The target was a GAF and ANTAR domain-containing protein from Aeromicrobium: MTSRSQDPQPDPGIPDLTAKVSALSRDAAAQATITSVLCQLQAAVGAEHGGALMLGPGNRIESAEGSDAVVAHADALQAHLGEGPDLTLLEGGKSLLVSDTHSETRWPRWAEAVAELGLRSLVSVKLATRDHVLGSVNLYSSRPDAFGDDDREVAEDLARRAAVTVSASITARDLPAALDSRILVGQAQGIVMERFDLSNDEAFAVLLRHSQSTDTKLRTVAEQVVQEYSVPAESA

The starting binder was this nanobody, numbered sequentially along its chain rather than by an antibody scheme: QVQLQESGGGLVQAGGSLRLSCAASGSVNSMSSMGWYRQAPGKQREFVAISLPDYTHYAGSVKGRFTISRDNAKNTVYLQMNSLEPEDTAVYYCNVYVGSQLYWGQGTQVTVSA

Here is the predicted structure of the unmutated complex.
């Protein structure tokens, strides 16, 4: 018996394209979720402008989204000036209220600059779950004193609830890469189990020991095992 | 991914003028914001000026004397410094904000003699 399988051979380019399209779809869904949350928060407090700053690895700002150009300017000014509500909020607290940027003293350079842009009041809220800070949202008005403690409380409550949805959307975006690794390791375990007549735990221990002894990531060891299994032994 | 090259520094007498240039290469575009910072010996780095699309902002100490401008076709930002004072003596750094990250140049020395 010389034939092992009649499975169709995929074009090397087609699996890469399919994976790329799937990843782009998940990125778009996560982005749409953040945009929807921003729109909901703006509507809840009657904010004319709004923006979201999202954190990535190491709690560094990874992305920024806004309703219009003036929000992007406020974000850029905060970055350049090294001061502002997001930077302060991400260090601690759940929300901030700025009654009037003309009289704001916590960030005098940032406040002066955004007042020149016509942004006169804001509420800022942290997007965080119990265990993880996702970012922050700023909600602006061209009028001083547009937001009060009631608005801050509504925004806090909505942001806390929205953070669960945003976190889930980010996890769904990132989960396929983690699942691919676990699937590959599971395949390698199955091959090792059959080849060496080992239990599931014993096969995993073999893979882990090899990974440690060769200073090679477990995913890479698993990938090698799967690739080696696919090559006919009698060709040697 | 972004590289910045400052030029135009030098020695000038008080009351004189200098024009600094900073050319950016890599992943920059007309929506990027570009700016200038300076650091005098023994002091912390301080903000000087920023150019955003359709908006500029200056530190109070240079407002009216310094002018920031940009040439988007060349991805170059300029700082025209007039009525220079000895207190303006510093290394001047260019920076750019793109992709939610701030990138810095190597700096150019400006020395204003009394």
């Amino acid at each position: 018996m010389t034939s092992r399988s009649q499975d169709p051979q995929p074009d090397p380019g087609i699996p890469d394209l399919t994976a790329k399209v799937s990843a782009l779809s998940r990125d778009a869904a996560a982005q749409a979720t953040i945009t929807s949350v921003l729109c909901q928060l703006q509507a809840a407090v009657g904010a004319e402008h709004g923006g979201a700053l999202m954190l990535g690895p190491g709690n560094r700002i990874e992305s920024a989204e806004g309703s219009d150009a003036v929000v992007a300017h406020a974000d850029a000014l905060q970055a350049h000036l090294g001061e502002g509500p997001d930077l302060t909020l991400l260090e601690g607290g759940k929300s901030l209220l700025v009654s009037d940027t003309h009289s704001e003293t916590r960030w005098p350079r940032w406040a002066e600059a955004v007042a020149e842009l016509g942004l006169r009041s804001l509420v800022s809220v942290k997007l965080a779950t119990r265990d993880h800070v996702l970012g922050s949202v700023n909600l602006y008005s061209s009028r001083p004193d547009a937001f009060g403690d009631d608005d801050r409380e509504v925004a806090e409550d909505l942001a806390r609830r929205a953070a669960v949805t945003v976190s889930a959307s980010i996890t769904a975006r990132d989960l396929p890469a983690a699942l691919d690794s676990r699937i590959l390791v599971g395949q390698a375990q199955g091959i090792v189990m059959e080849r060496f007549d080992l239990s599931n735990d014993e096969a995993f221990a073999v893979l882990l020991r090899h990974s440690q002894s060769t200073d090679t990531k477990l995913r890479t060891v698993a990938e090698q095992v799967v690739q080696e299994y696919s090559v006919p032994a009698e060709s040697a | 991914q972004v590289q910045l090259q400052e030029s135009g520094g030098g020695l000038v007498q008080a009351g004189g003028s200098l024009r600094l240039s900073c050319a950016a290469s890599g992943s920059v575009n007309s929506m990027s914001s570009m700016g200038w910072y300076r650091q005098a010996p023994g002091k912390q780095r301080e903000f000087v000026a920023i150019s955003l699309p359709d908006y500029t902002h200056y530190a109070g100490s240079v407002k009216g004397r310094f002018t920031i401008s940009r040439d988007n076709a060349k991805n170059t930002v300029y700082l025209q410094m007039n009525s220079l004072e000895p207190e303006d003596t510093a290394v001047y750094y260019c920076n750019v904000y793109v992709g939610s990250q701030l990138y810095w140049g190597q700096g150019t020395q400006v020395t204003v003699s009394a």

The site on the target comprised a helical stretch from H73 to L81, a second from R109 to L117, and a strand from R60 to A64. The nanobody met it with all three CDR loops and with framework residues Y37 and F47. Every structure and binding change here came from a model's predictions, not from measurement.

We began with two substitutions in the binder's CDR2, P53K and H57F. P53 lay against target H73 and hydrogen-bonded to it through the backbone, while H57 touched target E112 and A113 and hydrogen-bonded to E116. Swapping in the pair left a much weaker predicted binder. The model could not place it reliably. Losing proline's rigidity may have unsettled the loop, but the two effects could not be separated.

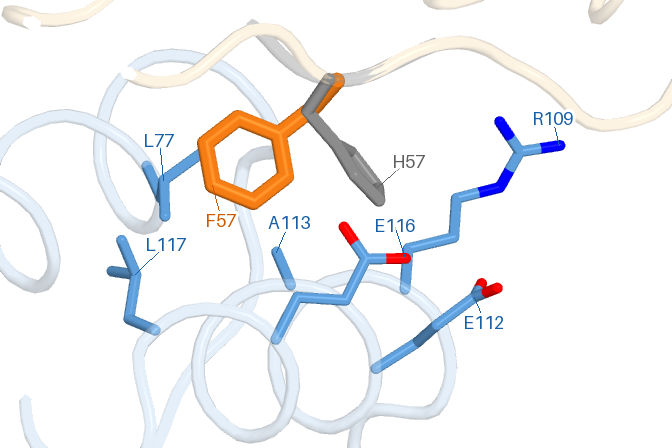
H57F laid onto the earlier design's pose near target E112, A113 and E116, with the old side chain gray, the new one orange and target residues blue. The close-ups each come from a single predicted structure, whose polar contacts are dashed; the text goes by what most predictions agree on, which may be fewer bonds.

Next came L102I, in CDR3, where the leucine rested on target H80. The variant was predicted to bind far less strongly than the running best, still the starting design. No dependable pose emerged. Isoleucine is leucine's size but branches nearer the backbone, so shape may have mattered more than hydrophobicity.

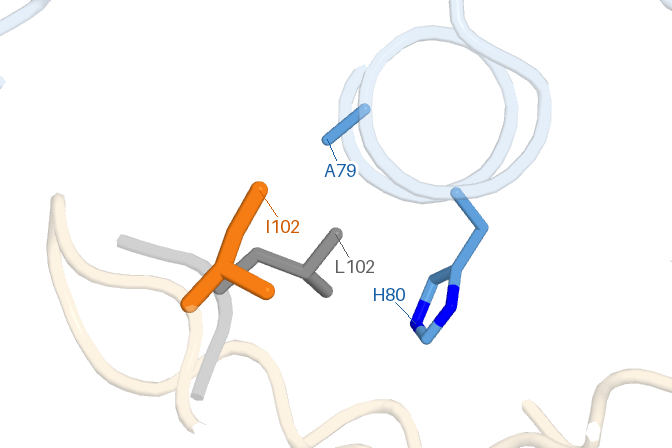
L102I laid onto the earlier design's pose beside target A79 and H80.

The following step, L102V, put a smaller side chain in place of that same leucine on target H80. Computationally, it bound very unfavorably compared with the running best. Its placement was uncertain too. Valine shares isoleucine's early branch, suggesting that this position needed leucine's reach.

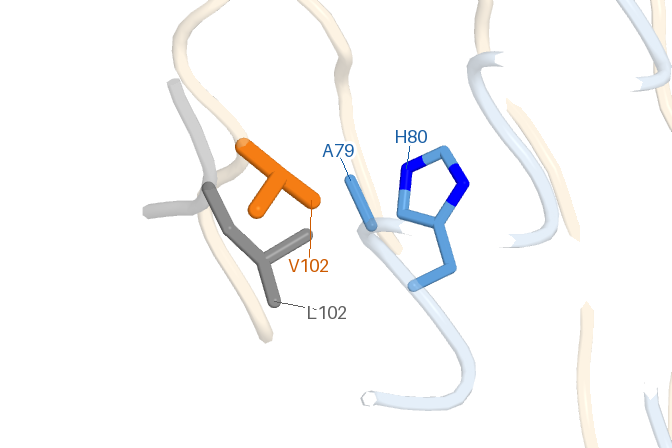
L102V beside target A79 and H80.

In CDR1, S33D came together with G35I. S33 hydrogen-bonded to target H80, which G35 only grazed. The prediction flagged a large possible loss of affinity. There was no trustworthy pose to inspect, though a new charge, added bulk or both could have disturbed the fit around the histidine.

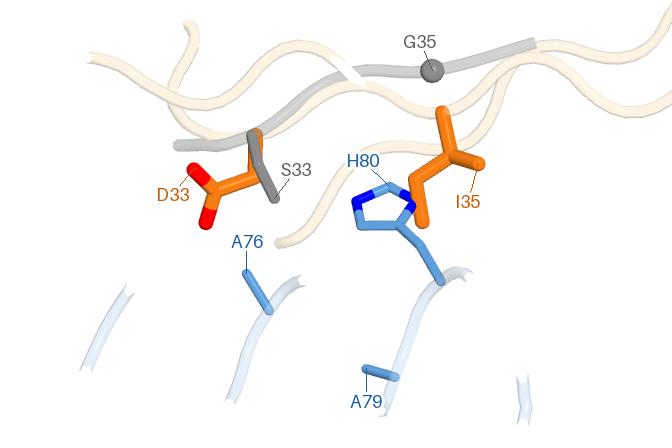
S33D and G35I laid onto the earlier design's pose near target A76, A79 and H80.

L52I changed a CDR2 leucine that sat against target H73 and L77. The predicted consequence was that binding worsened, although less severely than in the preceding steps. The model did not settle on a pose; again, moving the branch may have spoiled a close fit against the helix.

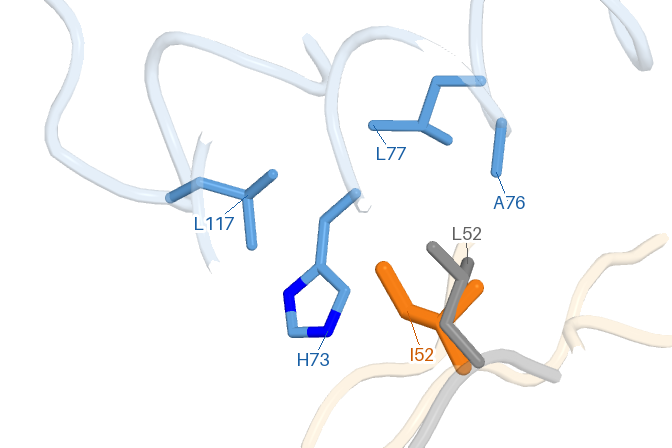
L52I near target H73, A76, L77 and L117.

Then came Y55I in CDR2 with Y97W in CDR3. Y55 contacted target L77, E116 and L117, with hydrogen bonds to E116 and the A113 backbone, and Y97 covered target A76, A79 and H80. With this pair, the binder's modelled hold loosened sharply. Its position became uncertain, and either the ring lost at 55 or the larger ring at 97 could have been responsible.

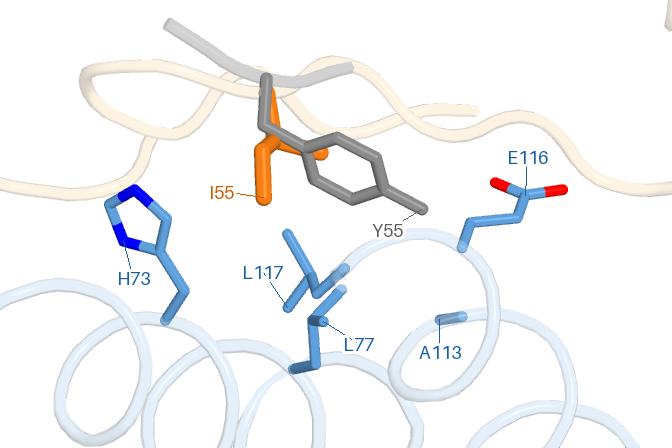
Y55I laid onto the earlier design's pose near target L77, A113, E116 and L117.

S100Y enlarged a CDR3 serine that touched only S63 on the target's strand. Swapping it in left a much stronger predicted binder, which became the running best. The tyrosine lay along target I61, E62, S63 and A64 and hydrogen-bonded to the A64 backbone. Binder Q101 lost its hydrogen bond to the backbone of target I61, but the broad ring and its new bond apparently more than compensated.

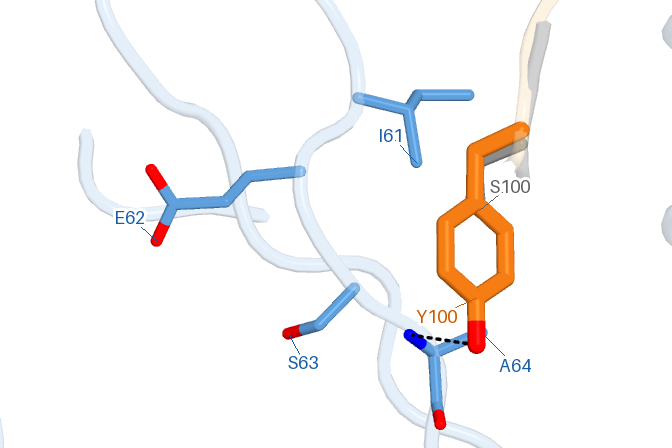
S100Y beside target I61, E62, S63 and A64.

On that design came Y55F and H57Y. Y55 still had its contacts with target L77, E116 and L117 and both hydrogen bonds, while H57 now simply rested on target E112 and A113. This variant was predicted to bind more strongly than the running best, and both substitutions were carried forward. F55 kept the packing without the hydrogen bonds. Y57 touched target E112, A113 and E116 and hydrogen-bonded to E112 and the R109 backbone. The hydroxyl at 55 thus seemed dispensable in this pairing, though neither substitution could be credited alone.

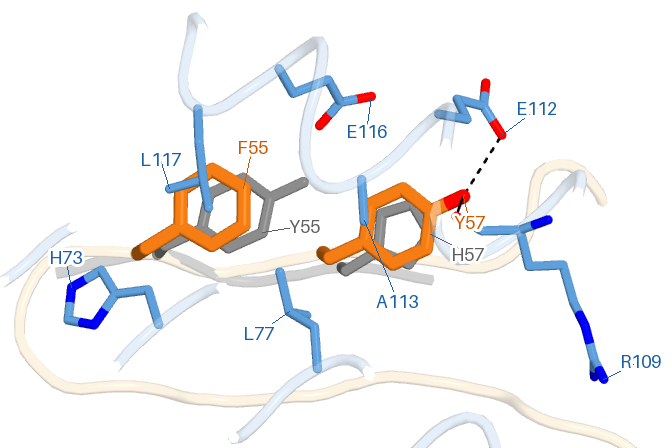
H57Y and Y55F near target L77, R109, E112, A113, E116 and L117.

N95Y replaced a CDR3 asparagine that hydrogen-bonded to target H80. Computationally, the binder carrying it compared very poorly with the running best. It had no reliable pose. With several binder residues already gathered around H80, a tyrosine probably had too little room to reproduce the bond.

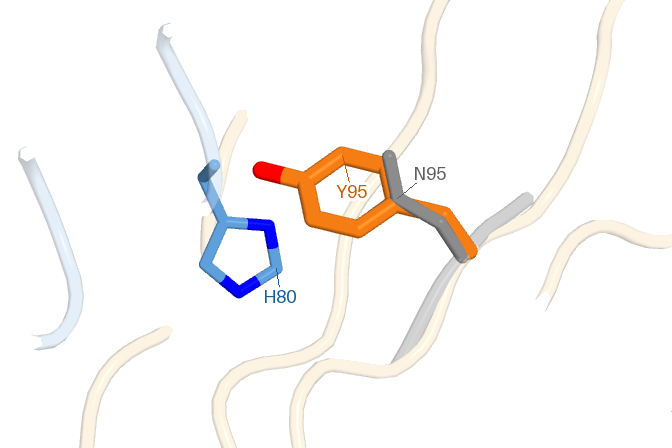
N95Y laid onto the earlier design's pose beside target H80.

The next step combined P53S with Y100N. P53 leaned on target H73, and Y100 spanned the target's strand from I61 to A64, bonding to its backbone. Here the model flagged a possible steep drop in affinity. It offered no convincing placement. Asparagine could hardly cover what tyrosine had, though a more flexible CDR2 may also have contributed.

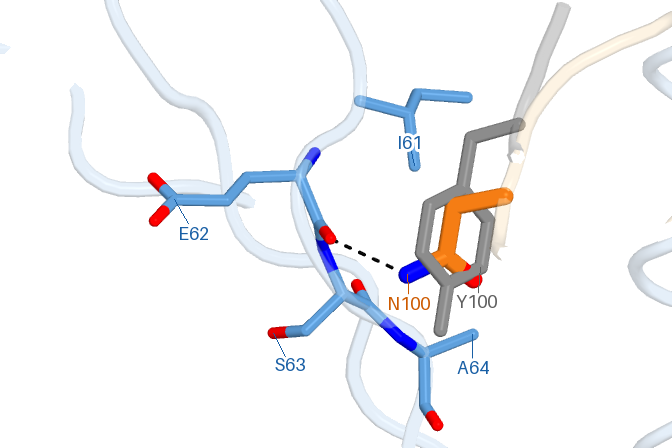
Y100N beside target I61, E62, S63 and A64.

Y100V and Q101S altered the same strand-covering tyrosine and its neighbor, which only brushed target R60. For this pair, predicted binding worsened greatly. The pose was again unresolved. Given how little Q101 touched, losing the tyrosine was the likelier cause, although this step did not isolate it.

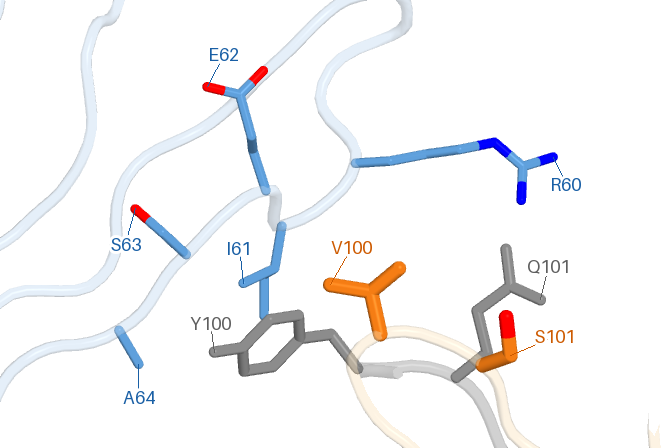
Y100V and Q101S laid onto the earlier design's pose along target R60 to A64.

F55W enlarged the CDR2 ring lying against target L77, E116 and L117. With it, the computed hold on the target loosened considerably. Yet tryptophan touched the same three residues, so the contacts did not explain the loss. Perhaps the site suited a six-membered ring better than a fused pair.

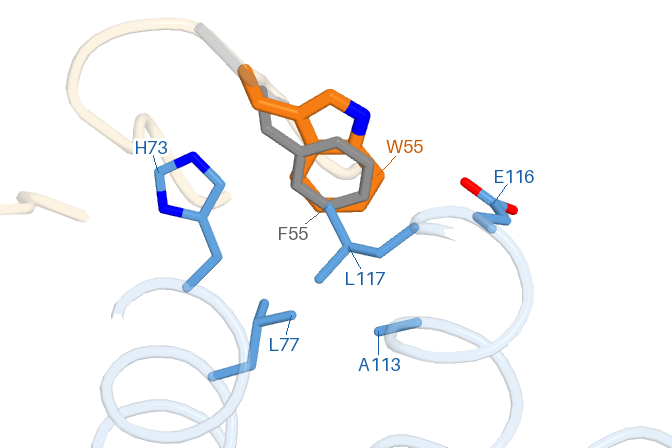
F55W near target L77, A113, E116 and L117.

S33N and L102H changed two neighbors of target H80. In the running best, S33 pressed against it and hydrogen-bonded through both side chain and backbone, while L102 packed against it. Swapping in these two produced a far weaker predicted binder. The model found no firm pose. Crowding at 33 or lost hydrophobic packing at 102 would each be plausible.

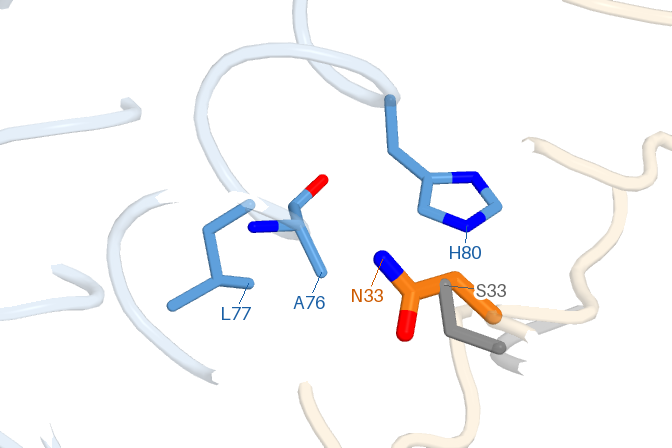
S33N laid onto the earlier design's pose near target A76, L77 and H80.

Y100S put the original serine in place of the tyrosine that covered target I61 to A64 and bonded to the A64 backbone. The variant was expected to bind much less strongly than the running best. Serine reached only I61, and the hydrogen bond was gone. As a lone substitution, it supported the view that tyrosine's reach along the strand mattered.

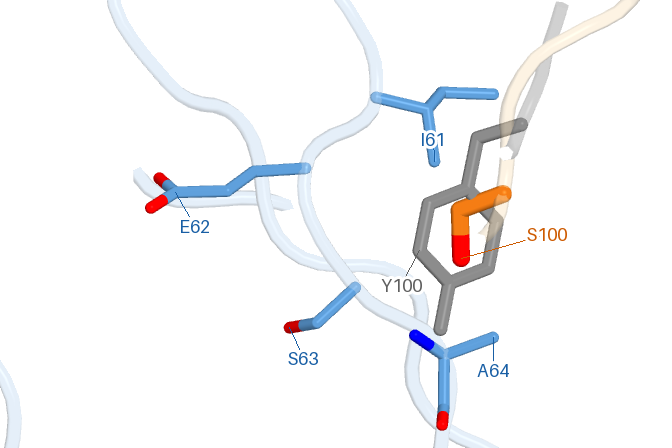
Y100S beside target I61, E62, S63 and A64.

N29T in CDR1 came with Y57F in CDR2. N29 had no persistent contact with the target, whereas Y57 touched target E112, A113 and E116 and hydrogen-bonded to E112 and the R109 backbone. Computationally, this binder bound favorably compared with the running best, and both substitutions were kept. T29 likewise made no lasting contact. F57 gave up the hydrogen bonds but packed against target L81 and R109 as well as the earlier three. That wider packing may explain the gain, although an indirect effect of T29 could not be excluded. Phenylalanine's fit here also hinted that P53K had been the trouble in the opening step, albeit on a different background.

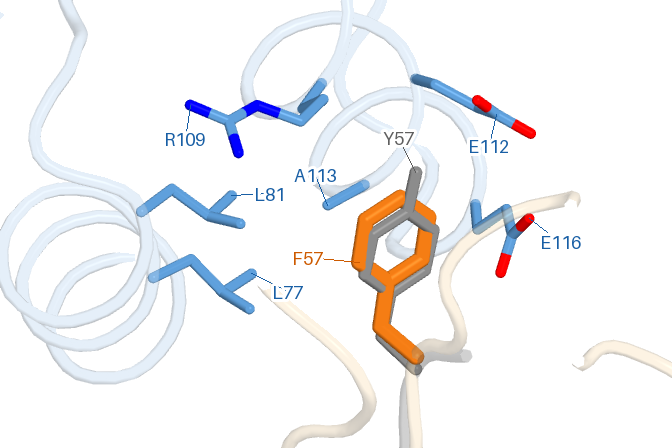
Y57F near target L81, R109, E112, A113 and E116.

That design was the best overall, with a confidently modelled interface and far better predicted binding than the start. It carried N29T, Y55F, H57F and S100Y: QVQLQESGGGLVQAGGSLRLSCAASGSVTSMSSMGWYRQAPGKQREFVAISLPDFTFYAGSVKGRFTISRDNAKNTVYLQMNSLEPEDTAVYYCNVYVGYQLYWGQGTQVTVSA

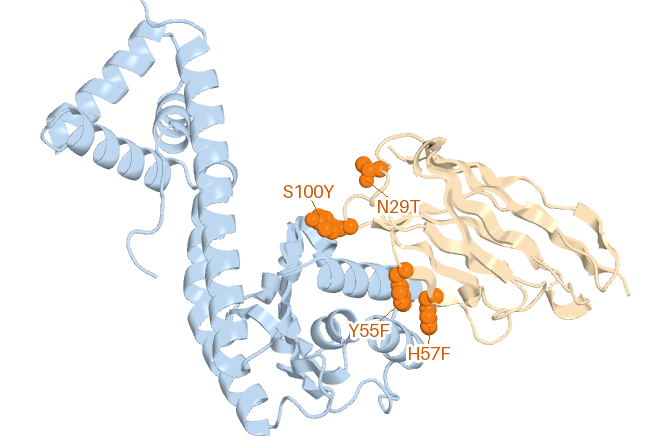
The final complex, with the target pale blue, the binder pale orange and side chains that differ from the start as orange spheres.

So what did this target want from a binder? The predictions favored a closely fitted surround for its H80, with hydrogen bonds from binder S33, Y37 and N95 and packing from I50, Y97 and L102. Along that helical stretch, hydrophobic F47, I50 and L52 covered target L77 and L81. Toward target R109 to L117, the best design used phenylalanines at 55 and 57, while framework K63 formed salt bridges with target E112 and E116. On the target's strand, the predictions clearly favored tyrosine at binder position 100, combining broad contact with a hydrogen bond to the backbone.

They argued against shrinking that tyrosine, putting tryptophan at 55 or 95's asparagine giving way to a bulky ring, and against replacing L52 or L102 with side chains that branch near the backbone. Changes to S33, G35, P53 and Y97 also fared badly, but only in pairs, so the case for preserving each was less certain.